The starting design was an 85-residue minibinder set against a largely helical surface of a phage tail assembly protein from Thermodesulfobacteriota. None of these binders was made or assayed, and all structures and binding effects are predictions.

Target sequence: MRTVDIELKYPVTVDGHEYKKLSMRAPKVRDQIVAQKASGKEEMELTLFANLCEITPDVLEELELADYSQLHSAYHDFLS

Starting design: MKEEAFKILDKIKEKVEKGENFNYFKFKLKLYAKFSNFPKEKEEKLKDLSQDLYLEKLFADPGDPEGSTKKIKELIEQIKEVLRE

The two are predicted to dock like this:
């Protein structure tokens, strides 16, 4: 299984757990299908990344935008 | 304000036409900063269209890149039309 590690510039703590790094797996067609079932446009993107990183969306919502942008770069690199 | 948003949209269009893979989220943040200078109703319409463009880029079907390019270009034109109002 292909994965990439994303080092967070600004670690976050959610429910007592500190996240310094996230690990994203390569997206599959099923990941896109599942994420698109979400009830809103913002929920679709959060669901996609939460599933690929195997975290709750709450962790994503706490990220600095610079770190969230790193997730997008990793995602698009998988699509090349 | 309007001119800067047009420049960003043209850059997105150029990258899409070249088939470049790029991080649209950074462009979305730049566009949102420009959109915040408009009345609330116009700002919300612009943000909604930009989110559609972002989702199309995020969920693009790799088996139909030309269809995705067409949709993105149509969304860019819709954003431009709202900007012109």
């Amino acid at each position: 299984m292909r994965t990439v590690d994303i080092e967070l510039k600004y670690p976050v703590t959610v429910d007592g757990h500190e996240y310094k790094k996230l690990s994203m797996r390569a997206p599959k067609v099923r990941d896109q299908i599942v994420a698109q079932k979400a009830s809103g446009k913002e929920e679709m993107e959060l669901t996609l990344f939460a599933n690929l990183c195997e975290i709750t969306p709450d962790v994503l919502e706490e990220l600095e935008l610079a770190d969230y942008s790193q997730l997008h770069s990793a995602y698009h690199d998988f699509l090349s | 304000m309007k001119e800067e948003a047009f420049k960003i949209l043209d850059k997105i269009k150029e990258k899409v036409e070249k088939g470049e893979n790029f991080n649209y989220f950074k462009f979305k943040l730049k566009l949102y900063a420009k959109f915040s200078n408009f009345p609330k109703e116009k700002e919300e319409k612009l943000k909604d269209l930009s989110q559609d463009l972002y989702l199309e880029k995020l969920f693009a079907d790799p088996g139909d890149p030309e269809g995705s390019t067409k949709k993105i270009k149509e969304l860019i034109e819709q954003i431009k039309e709202v900007l012109r109002e």

In the binder's loop before helix 2, Asn21 met target His76 and Ser80, and Asn23 met target Ser69, His72 and Ser73. Helix 2 presented Phe25 and Leu29 around target Leu65, and Lys28 to target Glu45. Along binder helix 3, Asp48, Gln51, Asp52 and Leu55 surrounded target Lys41, while Tyr54, Lys57, Leu58 and Phe59 covered a surface running from target Gln32 and Met44 to Tyr75 and His76. All mutations below are in the binder.

## Step 1: L29V

L29V shortened a helix 2 leucine that rested against target Leu65. The modelled interface deteriorated, and the variant could not be placed reliably on the target. Valine's β-branched side chain suits helices poorly, which may have disturbed helix 2.

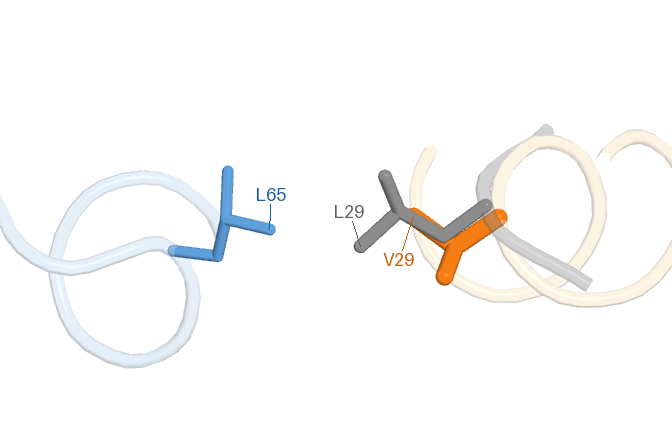
L29V beside target Leu65, with the old side chain gray, the new one orange and target residues blue, as in all close-ups. Dashes in these pictures mark polar contacts in a single prediction; the text goes by what most predictions agree on, which may be fewer bonds.

## Step 2: N23Q+L58N

N23Q+L58N changed two sites. Loop residue Asn23 hydrogen-bonded to target Ser69 and Ser73 and lay against His72. Leu58, in helix 3, packed against target Glu45, Leu48, Phe49 and Tyr75. The predicted effect was strongly negative, leaving no dependable binding mode. Glutamine may have overreached the serines, or asparagine may have been too polar for the leucine's pocket; the two effects were not separated.

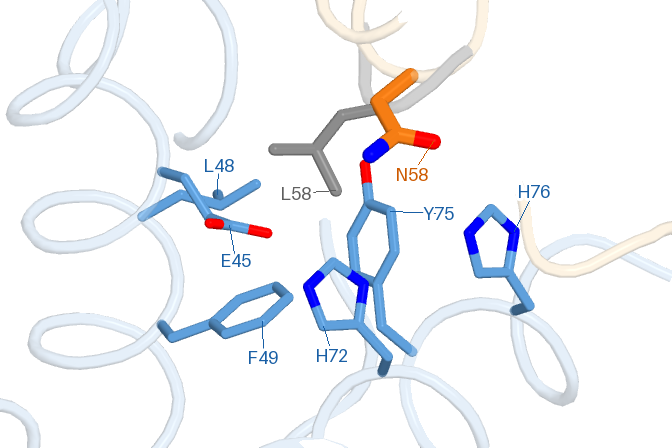
L58N among target Glu45, Leu48, Phe49, His72, Tyr75 and His76.

## Step 3: F25Y+L55E

F25Y+L55E altered Phe25 of helix 2, which lay against target Leu65, Tyr68, Ser69 and His72, and Leu55 of helix 3, which touched target Lys41 and Met44. The variant was a much poorer predicted binder, with an uncertain position. Both mutations brought polar groups to nonpolar contacts, and either could have been responsible.

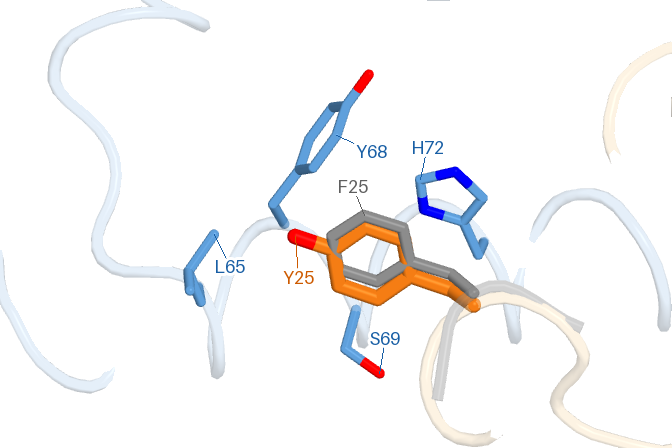
F25Y near target Leu65, Tyr68, Ser69 and His72, with the variant overlaid on the earlier design's pose.

## Step 4: N23S+K28E

N23S+K28E shortened the asparagine bonded to target Ser69 and Ser73 and reversed the charge of helix 2 Lys28, which formed a salt bridge with target Glu45. The pair was predicted to destabilize the complex, and no contacts could be assigned with confidence. Serine may have lacked the reach for those hydrogen bonds, or Glu28 may have repelled target Glu45.

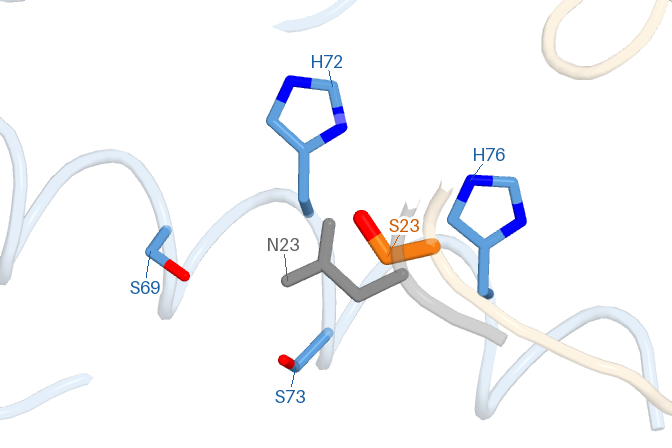
N23S near target Ser69, His72, Ser73 and His76.

## Step 5: K57F

K57F placed an aromatic ring in helix 3 where lysine leaned on target His76. Predicted binding was essentially unchanged. Phe57 only grazed target His76 and Leu79, and binder Leu58 lost its contact with target Phe49. The ring apparently found no pocket to fill.

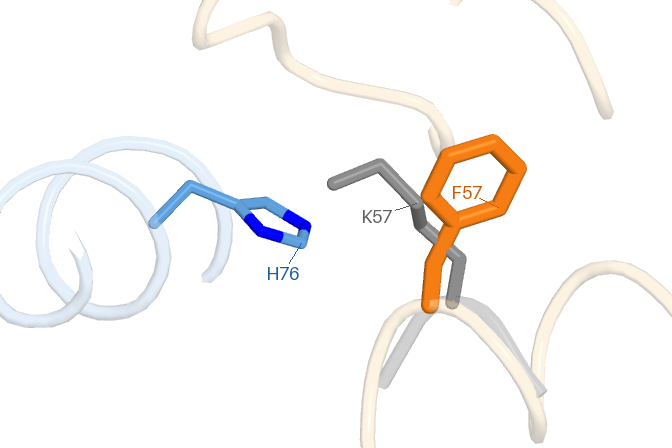
K57F beside target His76.

## Step 6: F22T

F22T replaced a loop phenylalanine that made only glancing contact with target His76. The predicted effect was neutral. Thr22 touched the histidine just as lightly, suggesting that the ring had contributed little directly.

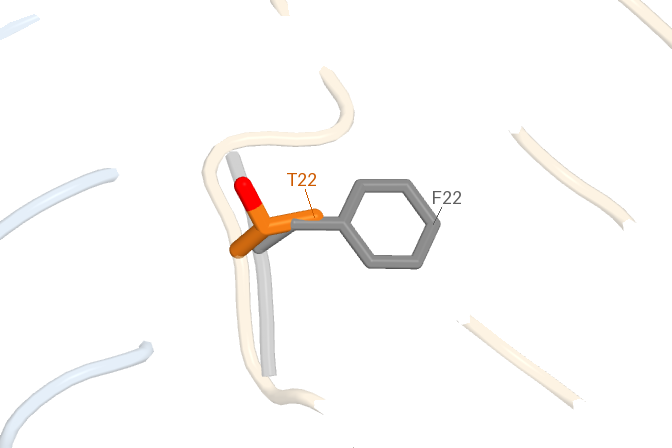
F22T, with no target residue close enough to be drawn.

## Step 7: L29E

L29E put an acid in place of the helix 2 leucine next to target Leu65. The modelled interface held steady, although Glu29 merely brushed Leu65. That packing therefore seemed dispensable. Glutamate suits helices better than valine, so the loss in step 1 may have reflected shape or helix preference.

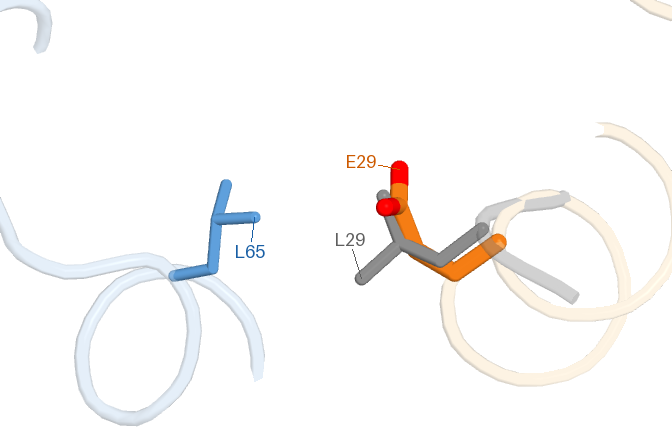
L29E beside target Leu65.

## Step 8: L55D

L55D substituted a short acid for the leucine lying against target Lys41 and Met44. The modelled interface deteriorated sharply, and the binder's placement became unreliable. Although aspartate could in principle pair with the lysine, this site probably needed a nonpolar partner for Met44 and the hydrocarbon stem of Lys41.

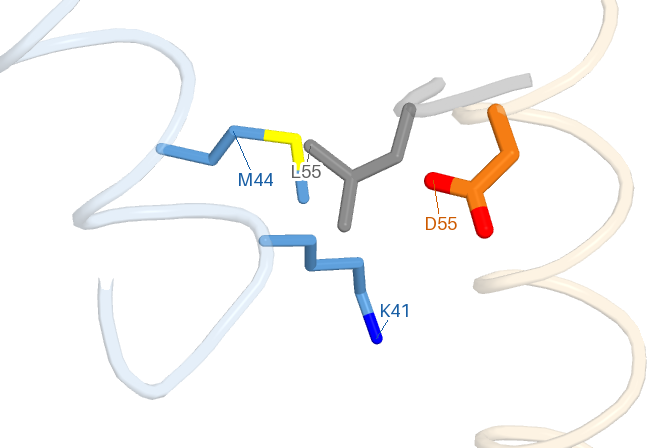
L55D near target Lys41 and Met44.

## Step 9: F25E

F25E exchanged the ring packed against target Leu65, Tyr68, Ser69 and His72 for a carboxylate. This was predicted to destabilize the complex severely, and no clear bound arrangement emerged. Glutamate probably could not replace the ring's broad contact, and shielding its charge from water would have been costly.

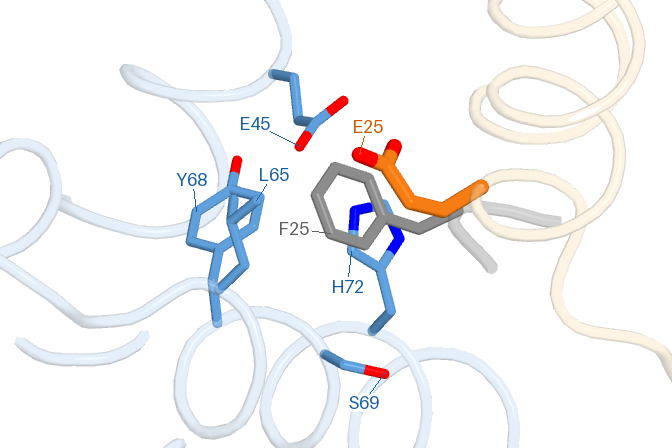
F25E near target Glu45, Leu65, Tyr68, Ser69 and His72.

## Step 10: D52I

D52I replaced a helix 3 aspartate that formed a salt bridge with target Lys41. The result was a far poorer predicted binder whose contacts could not be established. Isoleucine can neither pair with a charge nor accept a side-chain hydrogen bond, so the lysine presumably lost an important partner.

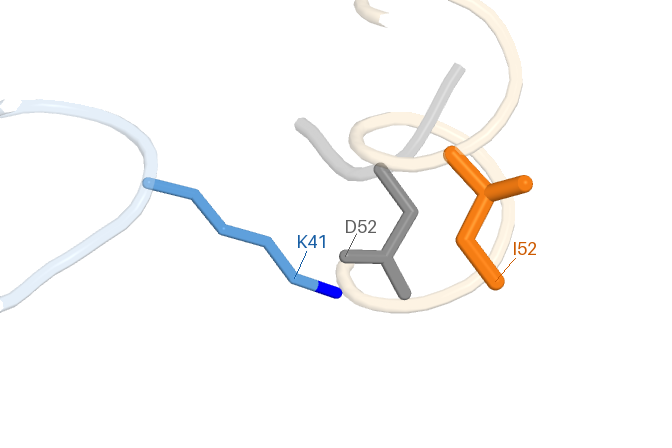
D52I beside target Lys41.

## Step 11: L55K

L55K introduced a long, basic side chain where leucine met target Lys41 and Met44. The predicted effect was negative, and the binding mode was again doubtful. With both charge signs disfavored, lost nonpolar packing was the likeliest common cause. Lysine's hydrocarbon stem may explain why it cost less than aspartate.

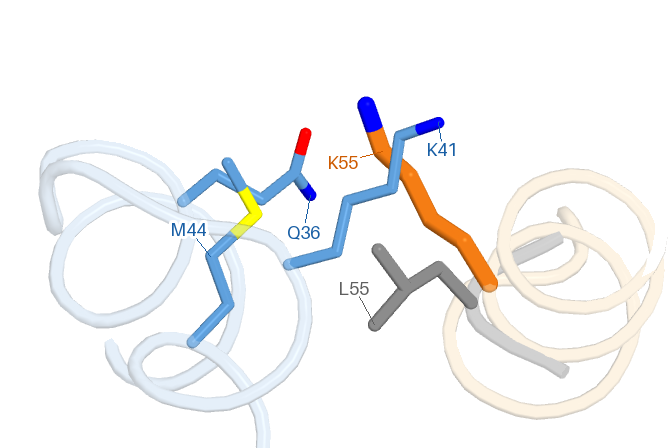
L55K near target Gln36, Lys41 and Met44.

## Step 12: F22L

F22L put leucine at the loop position that skimmed target His76. The modelled interface deteriorated, with no trustworthy placement of the binder. Since threonine had been tolerated here, target contacts did not explain the loss.

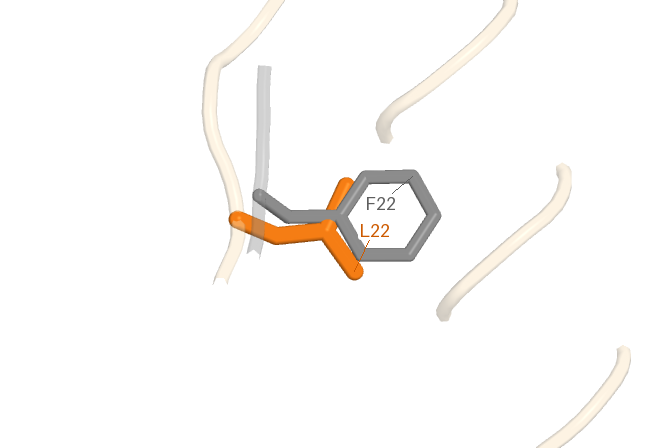
F22L, with no target residue within drawing range.

## Step 13: K26Q

K26Q removed the charge from a helix 2 lysine that was in marginal contact with target Ser69. A large destabilization of the complex was predicted, and the variant's position was unresolved. So faint an original contact offered no explanation for an effect of this size.

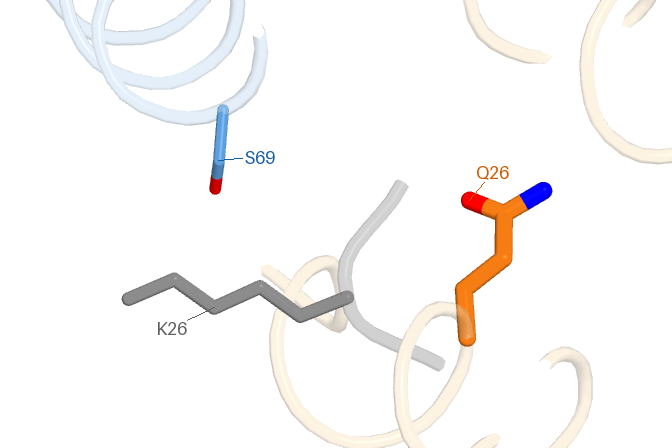
K26Q beside target Ser69, with the variant overlaid on the earlier design's pose.

## Step 14: D48T+D52N

D48T+D52N neutralized both helix 3 aspartates that formed salt bridges with target Lys41. The variant was a poorer predicted binder and lacked a well-defined binding mode. Lost charge pairing was the probable cause, in line with step 10, although the role of Asp48 was not isolated.

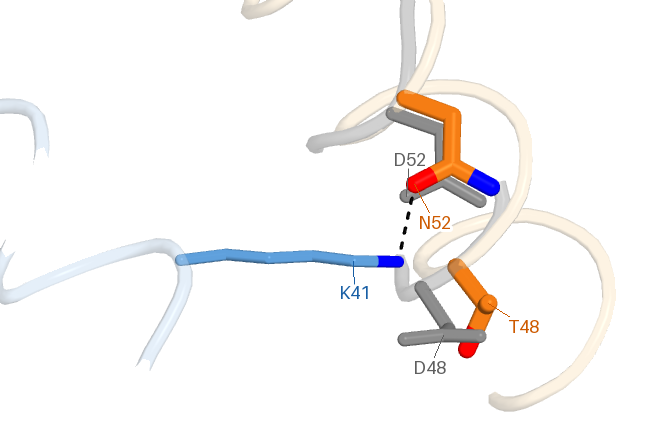
D48T+D52N near target Lys41.

## Step 15: F22L+A60S

F22L+A60S changed two loop residues at the rim, where Phe22 grazed target His76 and Ala60 grazed target Gln32. The predicted effect was negative, and the new contacts were uncertain. F22L alone had fared similarly, so there was no sign that Ser60 helped or added harm.

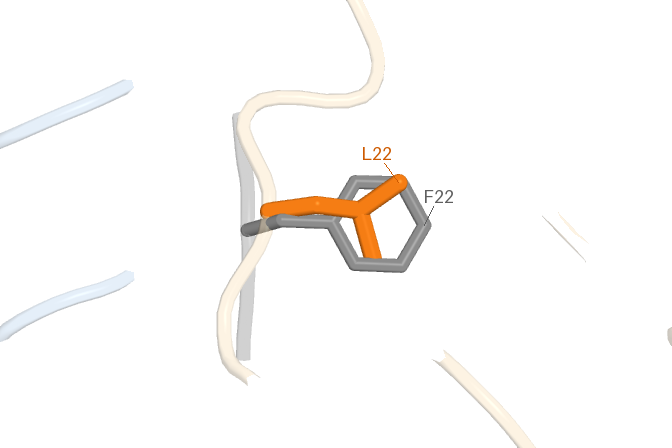
F22L in the double mutant, with no target residue near enough to be drawn.

## Step 16: K11E+K26E

K11E+K26E reversed the charges of Lys11 in helix 1, which had no stable target contact, and Lys26, which brushed target Ser69. The modelled interface improved, and both mutations were carried forward in the best design so far. Glu26 hydrogen-bonded to target Ser69, while Glu11 remained outside the interface. A carboxylate accepts hydrogen bonds more strongly than glutamine's amide, which may have mattered, though it leaves the loss in step 13 unexplained. Neither mutation was tried alone, so the altered overall charge could also have contributed.

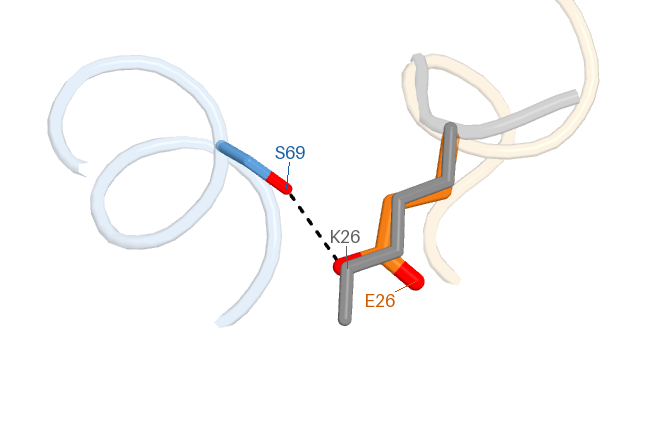
K26E beside target Ser69.

## Step 17: K57V

K57V was made in the K11E+K26E design, where Lys57 only skimmed target His76. Predicted binding hardly moved, and the mutation was not kept. Val57 made similarly faint contact, while binder Asn21 gained packing against target Leu79 and the backbone of binder Phe22 hydrogen-bonded to target His76. As in step 5, this side chain seemed to matter little.

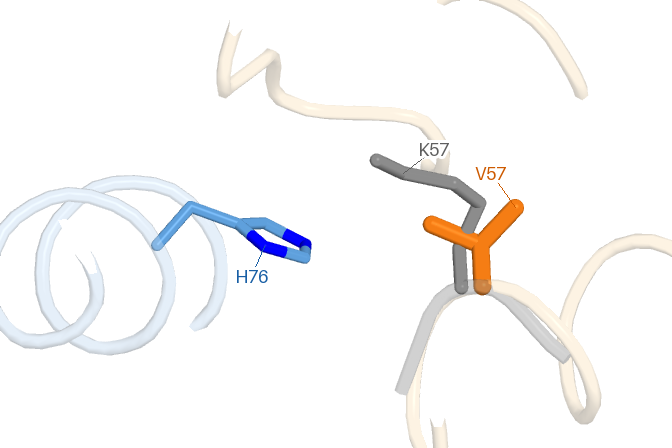
K57V beside target His76.

## Step 18: Y54N

Y54N, also made in the K11E+K26E design, shortened a helix 3 tyrosine that packed against and hydrogen-bonded to target Glu45 and His72. It was predicted to stabilize the complex greatly and was retained. Asn54 kept a hydrogen bond to Glu45 but no longer reached His72. Binder Leu58 now packed against target His72, and binder Gln51 against target Glu42. Removing the bulky ring may have let helix 3 settle more closely while preserving a polar partner for Glu45.

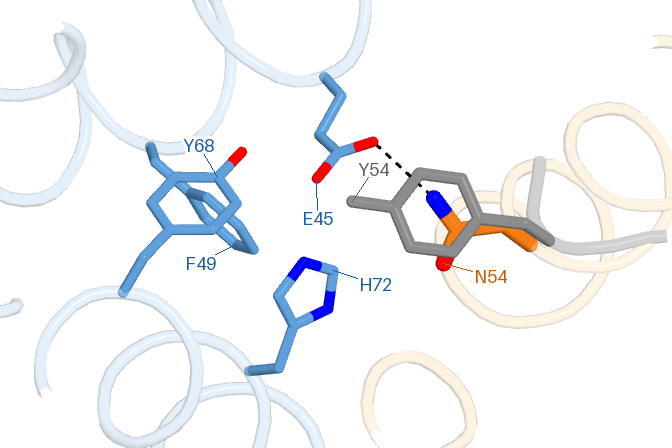
Y54N among target Glu45, Phe49, Tyr68 and His72.

## Final design and target preferences

The best design overall carried K11E+K26E+Y54N. It was a far better predicted binder than the starting design, with a confidently modelled interface.

Final design: MKEEAFKILDEIKEKVEKGENFNYFEFKLKLYAKFSNFPKEKEEKLKDLSQDLNLEKLFADPGDPEGSTKKIKELIEQIKEVLRE

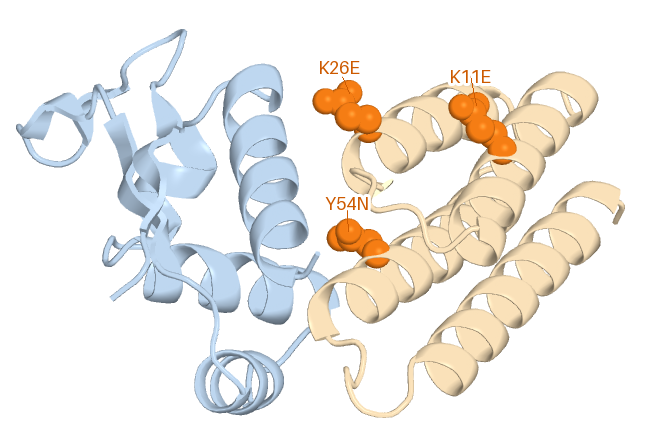
The whole final complex, with the target pale blue, the binder pale orange and the side chains that differ from the start as orange spheres.

The predictions favored nonpolar side chains at two binder positions in particular: Phe25 against target Tyr68, Ser69 and His72, and Leu55 against target Lys41 and Met44. Every charged replacement tried at these positions was disfavored. Binder Leu58 and Phe59 extended the packing to target Gln32, Ala35, Met44, Leu48, Phe49 and Tyr75, although Leu58 was changed only in a pair and Phe59 never.

Around this packing, the predictions favored an acid at binder position 52, with Asp48 as a second partner for target Lys41. A small polar residue, Asn54, suited target Glu45 much better than tyrosine did. Binder Asn23 and Glu26 supplied hydrogen bonds around target Ser69, though the evidence for each came from paired mutations.

At the rim, the binder tolerated Phe57, Val57, Glu29 and Thr22 without predicted gain, whereas Val29, Leu22 and Gln26 were disfavored, so light contact did not make a position safe to change. Above all, the predictions argued against placing charge in the nonpolar contacts, removing the acids beside target Lys41, and keeping a bulky tyrosine between target Glu45 and His72.